# Editing a minibinder against a Pleosporales Tat pathway signal sequence protein

The target was a Pleosporales protein annotated as "Tat pathway signal sequence", possibly a single domain of it.

Target sequence: MADFLDYKIQFKDRPEWSMGHYGSGFNAPPSDELDDLWEDLLEAKNIRISPEEVRSLDTNLTHKVRVNDGDYVGVIGAYHQLHCLNIIRRLIHWDYYGPRMSEEERESFLWKQHHSDHCLEVFRQSIMCHAYPSFYLGEWVADSHEFPNIELMAQGSTKCVDWDSLDTWARKRKLVQGHFKTKPGPYEKSASKHQKHG

Starting minibinder: DKFTDEEFKQVLEDAKKVASSKEEARAFLSEMASRLTPEQAKELVKVLGLTTYEALDVFYARAFIFGDAEPLINALLKDL

Predicted starting complex, target first:
């Protein structure tokens, strides 16, 4: 059963992204083009989920955030993980990104040790939760131009989420940060308090 | 548009009513966040019975979804 009413996660063998060359696409040094790729990849990180769709979830909805038209705010875990990966990527390439930022941008919590440690923990938990039971074997490679001349070669087959299918679904329901309003929550009376001036 | 001292006193009284439930305490903190000063956030976290790490989780989620709460995050990180 799909997790949502109008989508069931699809799977396919060997997605094309797994075979990229260094220097192009996501497997490239820092650049405006690479930043644009990451921004586009993360476009649907926040989504709306209809009340009808959430009724299939066995969860307490009392404290869940809603947008003004009544839909719920949701985050697909994979997009949160990709966000965290993009933070780590930019930290690894700080010689490129740091000088290009204003002082205010460099002081952001995004680059602080506690947040980056949080990002690493997200990946540790995810990898252990979905542990991929495959093996790599060492192989002699005749076409190696450089030392070392042994490569680890993945063995067996695996099914991967059809990312384009998932992302197409997610983009139809994206919420753009700064461009939506929420309904008052269960603690509106506390949140809306104003001192009366006589 | 931050809470005044008088408004915040009432927020703290309301917080005591939900402090026995981690789920409600987190939701309460999240809903107040846009009106908290850094100092108010530290006090509210304490009254709600949340650890600094639990509060950071709430504010990280707000930053991810809404793009706010950064001053509160920074204030809590100084205590680590």

Every structure and outcome here was computed, and no binding was measured.

## Design 1: E7H and I73F

E7H with I73F was predicted to be very harmful. In binder helix 1, E7 had rested against target K193 and H194 and hydrogen-bonded to the Q195 backbone. In helix 5, I73 had touched target F109. The variant could not be placed reliably, so lost negative charge and added bulk remained equally possible causes. The starting design stayed the running best.

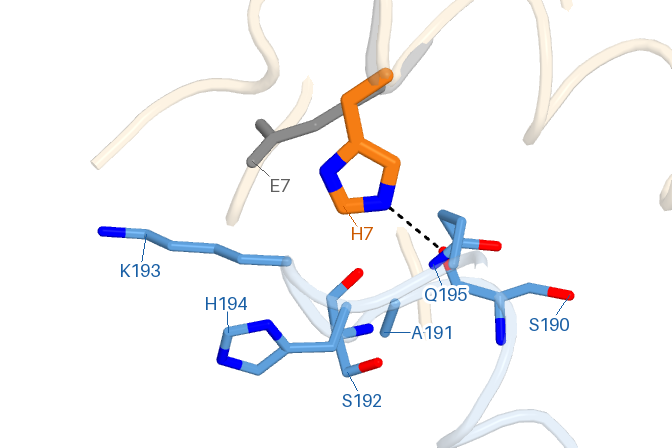
E7H beside target residues S190 to Q195, with the old side chain in gray, the new one in orange and the target's residues in blue. Throughout, dashed lines are the polar contacts of just the one model drawn; the text counts only contacts that most of the models share.

## Design 2: Y60F and N74Q

Together, Y60F and N74Q were predicted to be harmless. Y60, in helix 4, had lain against target F109, H114, H115 and H118, hydrogen-bonding to H114. Phenylalanine, lacking the hydroxyl, lost H114 but kept the others. In helix 5, N74 had only grazed the target, whereas the longer glutamine hydrogen-bonded to the target's E107 backbone. Gains and losses may have cancelled, and neither edit was kept.

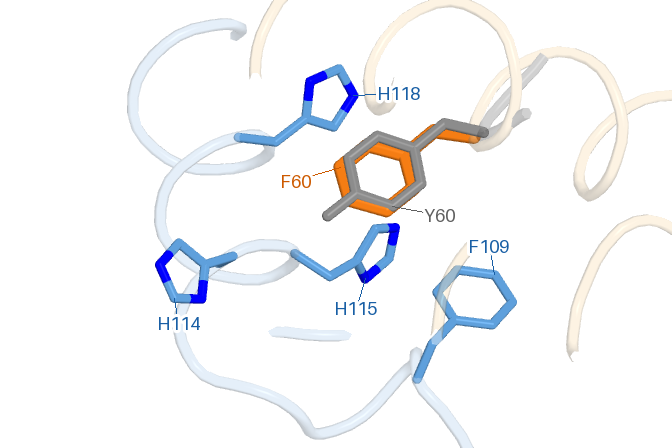
Y60F with target F109, H114, H115 and H118.

## Design 3: F3H and E31K

The design carrying F3H and E31K was expected to be a much weaker binder. F3, in the binder's opening loop, had touched target A191. E31, in helix 2, had hydrogen-bonded to the target backbone at G185, Y187 and E188. Lysine cannot accept hydrogen bonds as a carboxylate does, and histidine is more polar than phenylalanine. With no dependable placement to inspect, neither edit could be singled out, and both were dropped.

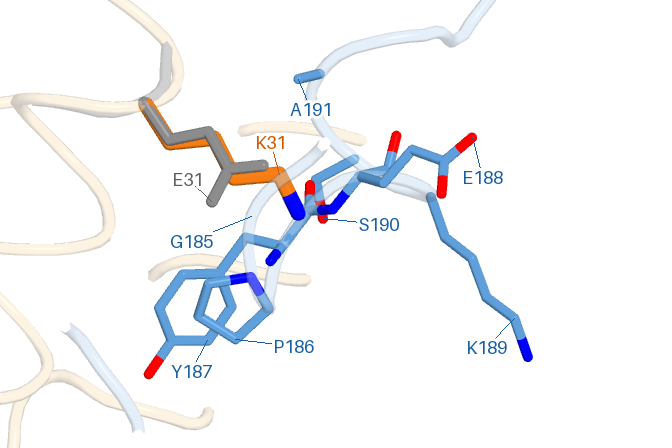
E31K near target residues G185 to A191, with the variant laid onto the earlier design's pose.

## Design 4: E31M

On its own, E31M was predicted to be very harmful, and it was rejected. The binder's position on the target became uncertain. Methionine has roughly glutamate's reach but cannot replace its carboxylate. The likely lesson, consistent with E31K, was that this target loop needed a hydrogen-bond acceptor for its backbone.

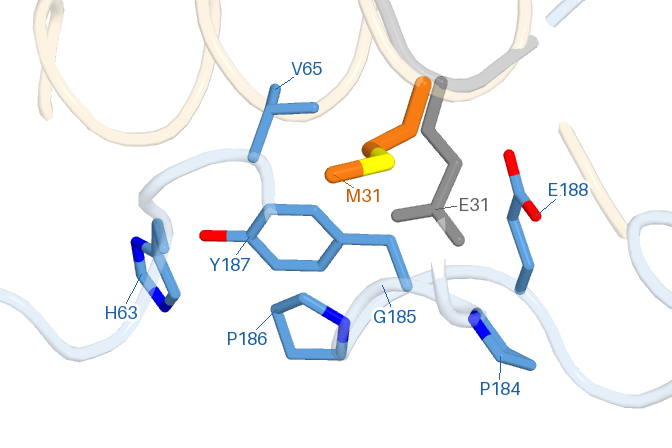
E31M with target H63, V65 and P184 to E188.

## Design 5: Y53L and G67T

A much weaker binder was expected from Y53L with G67T. Y53, in helix 4, had leaned on target H114, while G67, in the following loop, had brushed target Q177. Leucine removed a ring and a polar group, and threonine may have restricted a turn that glycine allowed. No trustworthy complex emerged to separate these explanations, and the pair was discarded.

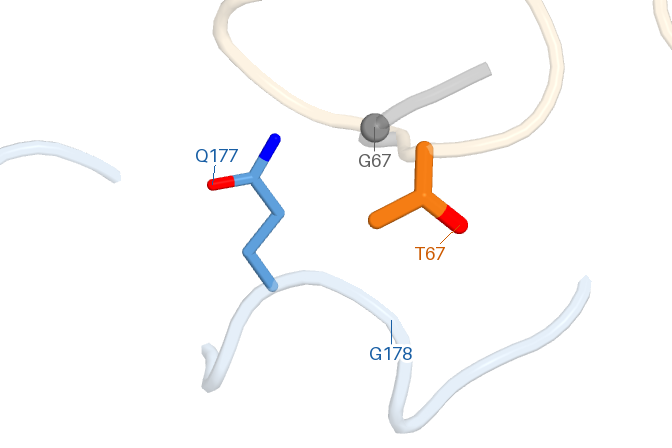
G67T near target Q177 and G178.

## Design 6: D14Q and F28Y

D14Q and F28Y were predicted to be harmful in combination. D14, in helix 1, had hydrogen-bonded to target S190, but the neutral, longer glutamine made no lasting contact. F28, in helix 2, had touched target Y187 and S190, and tyrosine retained only Y187. Binder F3 and E7 also lost contacts, suggesting a looser hold on this stretch of the target. The running best was unchanged.

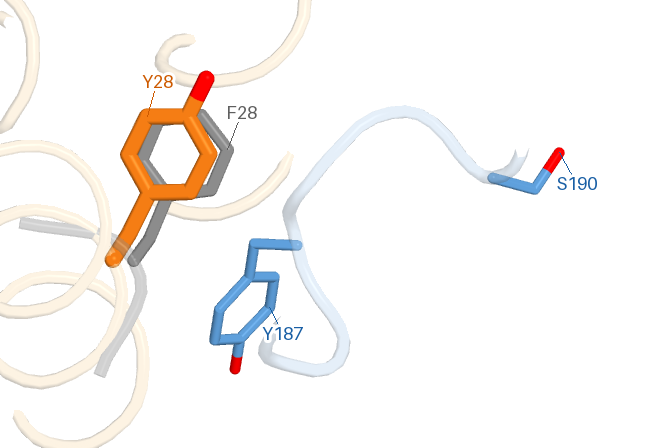
F28Y with target Y187 and S190.

## Design 7: E7I and N74F

With E7I and N74F, the design was expected to be a weaker binder. The pose shifted, and I7 met target Y187 in place of E7's partners, K193 to Q195. Binder D14 also moved from target S190 to Y187. F74 settled against target F109 and K112, but the new nonpolar contacts apparently did not repay the rearrangement. Neither edit was carried forward.

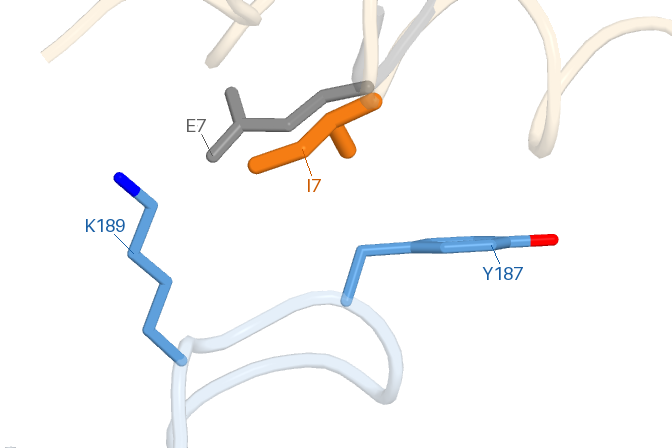
E7I near target Y187 and K189, with the old binder laid onto the new pose.

## Design 8: T51K and F64M

The prediction for T51K with F64M was harmful. Binder loop position 51 had no persistent target contact before or after. F64, in helix 4, had nestled among target K45, V75, H80 and H83. Methionine kept the backbone hydrogen bonds to target N46 and Q177 and added one to K45, but lost H83. Binder E70 also lost target S108. A flat ring probably filled the site better than a flexible chain, although F64M was never tried alone. Both edits were dropped.

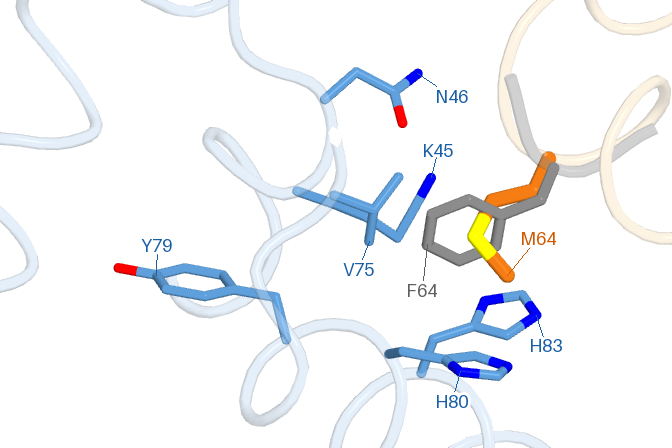
F64M with target K45, N46, V75, Y79, H80 and H83.

## Design 9: Y53E and L80M

Y53E with L80M was predicted to be helpful. Like the tyrosine, E53 lay against target H114, but it also formed a hydrogen bond, as suits a carboxylate beside histidine. At the binder's last position, methionine preserved leucine's contact with H114. The added bond was a plausible source of the gain, though the edits were not separated. This design became the running best, carrying both forward.

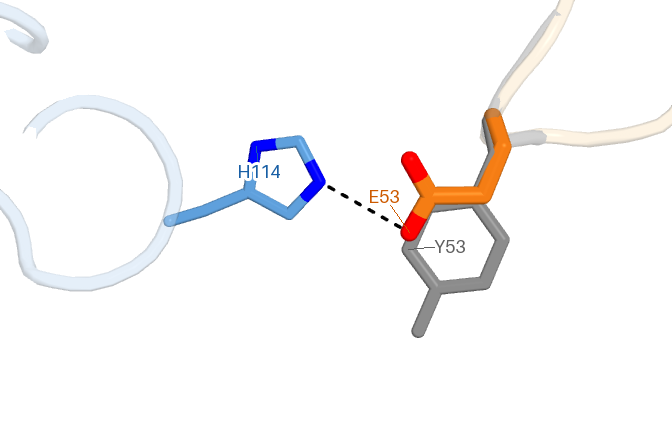
Y53E beside target H114.

## Design 10: L77E and M80Q

Adding L77E and M80Q was expected to give a much weaker binder. L77, in helix 5, had touched target K112 and H114. Glutamate kept only H114, despite a charge that might have suited the lysine. Q80 scarcely reached H114, and E53 no longer nestled against it. A new salt bridge between binder E23 and target K64 did not compensate. The patch seemed to need nonpolar cover, and the edits were rejected.

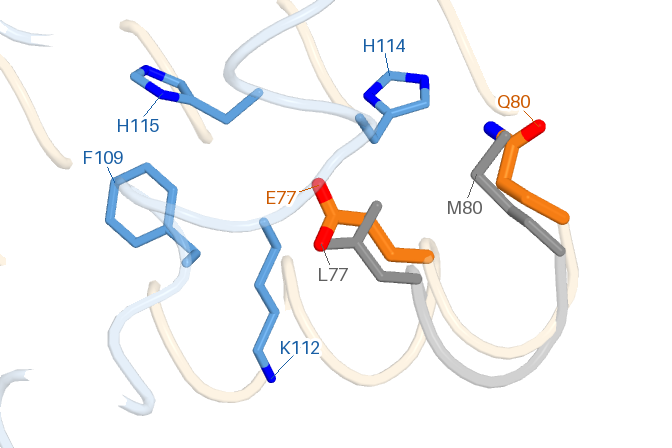
L77E and M80Q with target F109, K112, H114 and H115.

## Design 11: K2R

K2R was predicted to be harmless. It preserved the positive charge in the binder's opening loop, where neither side chain engaged the target consistently. The running best kept K2.

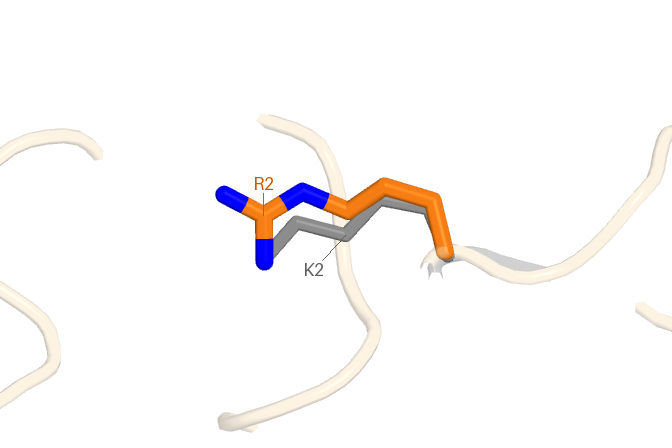
K2R, with no target residue close enough to be drawn.

## Design 12: E24D

The E24D design was expected to bind about as well as the running best. E24, in helix 2, had only skimmed target H63 and Y187. The shorter aspartate hydrogen-bonded to H63, while binder E7 lost a bond to the target's H194 backbone. A new hydrogen bond thus did not guarantee a gain, and E24 stayed.

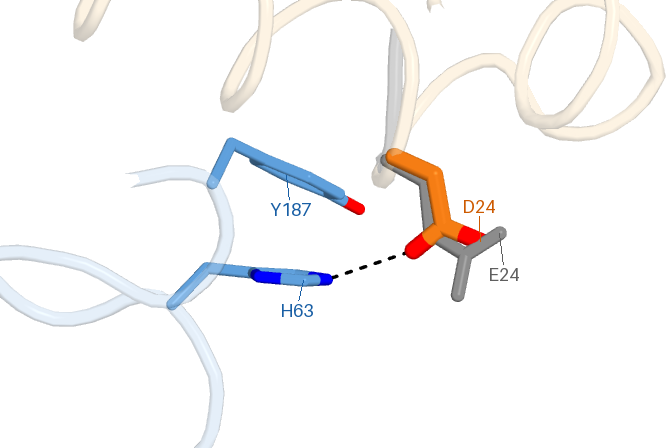
E24D with target H63 and Y187.

## Design 13: F66W

F66W was predicted to be harmful. At the end of helix 4, phenylalanine had sat against target F180 and T182. Tryptophan kept T182 but exchanged F180 for V65. The larger ring probably fitted less well, giving up an aromatic partner, and it was not adopted.

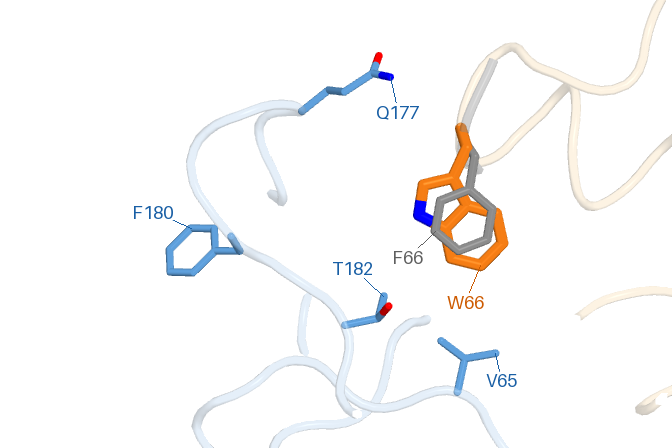
F66W with target V65, Q177, F180 and T182.

## Design 14: I65T and L77R

Combining I65T and L77R was predicted to be very harmful. I65, in helix 4, had made nonpolar contact with the target around V73, and its backbone had hydrogen-bonded to target N46. L77 had covered target K112 and H114. Both replacements were more polar, and arginine brought positive charge near a lysine. The modelled complex was too uncertain to apportion blame, and both were discarded.

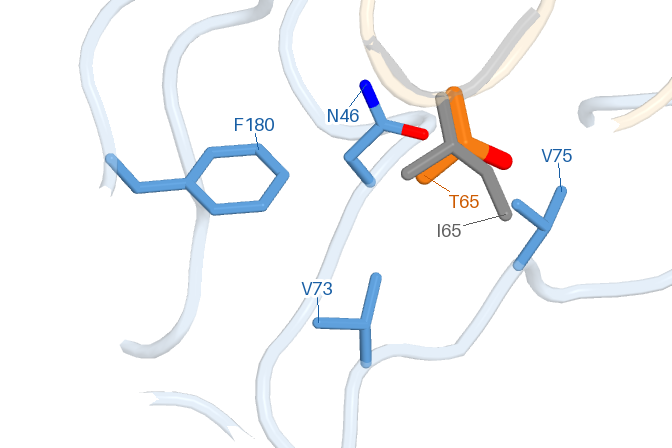
I65T with target N46, V73, V75 and F180.

## Design 15: E70D

E70D was expected to yield a stronger binder. In helix 5, aspartate kept glutamate's hydrogen bond to target S108 and its contacts with S108 and F109. Nearby, binder N74 gained a hydrogen bond to the target's E107 backbone. The shorter side chain may have let the helix settle more favorably. The edit was kept.

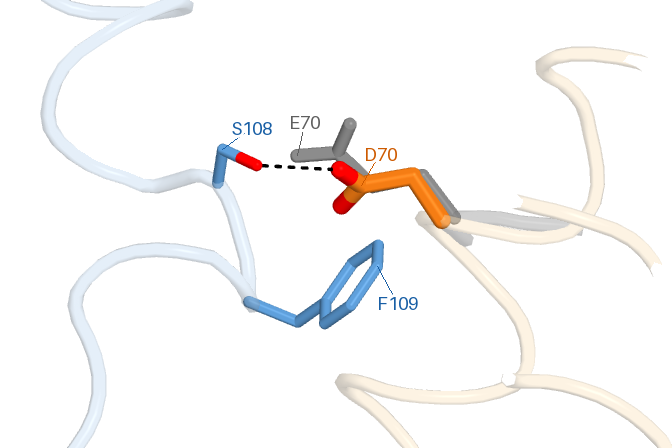
E70D with target S108 and F109.

## The final design

Design 15 was the best overall, carrying Y53E, L80M and E70D. It had a confidently modelled interface and was predicted to be a much stronger binder than the start.

Final sequence: DKFTDEEFKQVLEDAKKVASSKEEARAFLSEMASRLTPEQAKELVKVLGLTTEEALDVFYARAFIFGDADPLINALLKDM

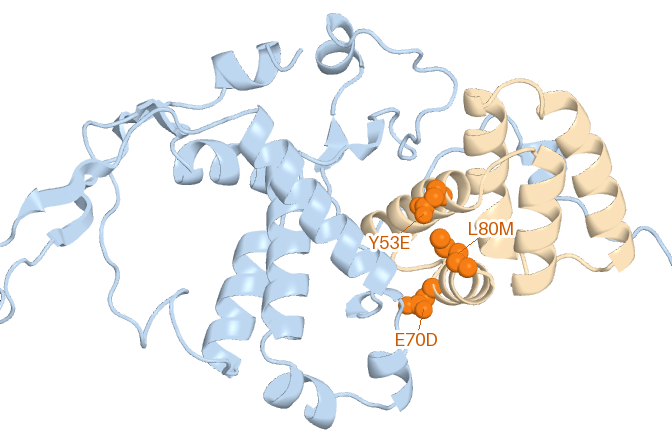
The whole final complex, with the target in pale blue, the binder in pale orange and side chains that differ from the start as orange spheres.

## What this target wants from a binder

Along the target loop from G185 to Q195, the predictions favored binder carboxylates. The clearest case was E31, which bonded to the backbone. E7 and D14 were supported only by paired edits, as were the neighboring nonpolar F3 and F28.

At the end of binder helix 4, they favored nonpolar side chains of suitable size: F64 near target H80 and H83, I65 against target V73, and F66, rather than tryptophan, against target F180.

Around target F109 and H114, they favored an aromatic ring at binder position 60 and nonpolar residues at 73, 77 and 80. These were flanked by hydrogen-bond acceptors, with E53 meeting target H114 and the short D70 meeting target S108.

The predictions argued against removing the carboxylate at 31 or enlarging the ring at 66. Less certainly, they disfavored making 65, 77 or 80 polar, or replacing G67. Conservative edits at the margins, at binder positions 2 and 24, made little predicted difference.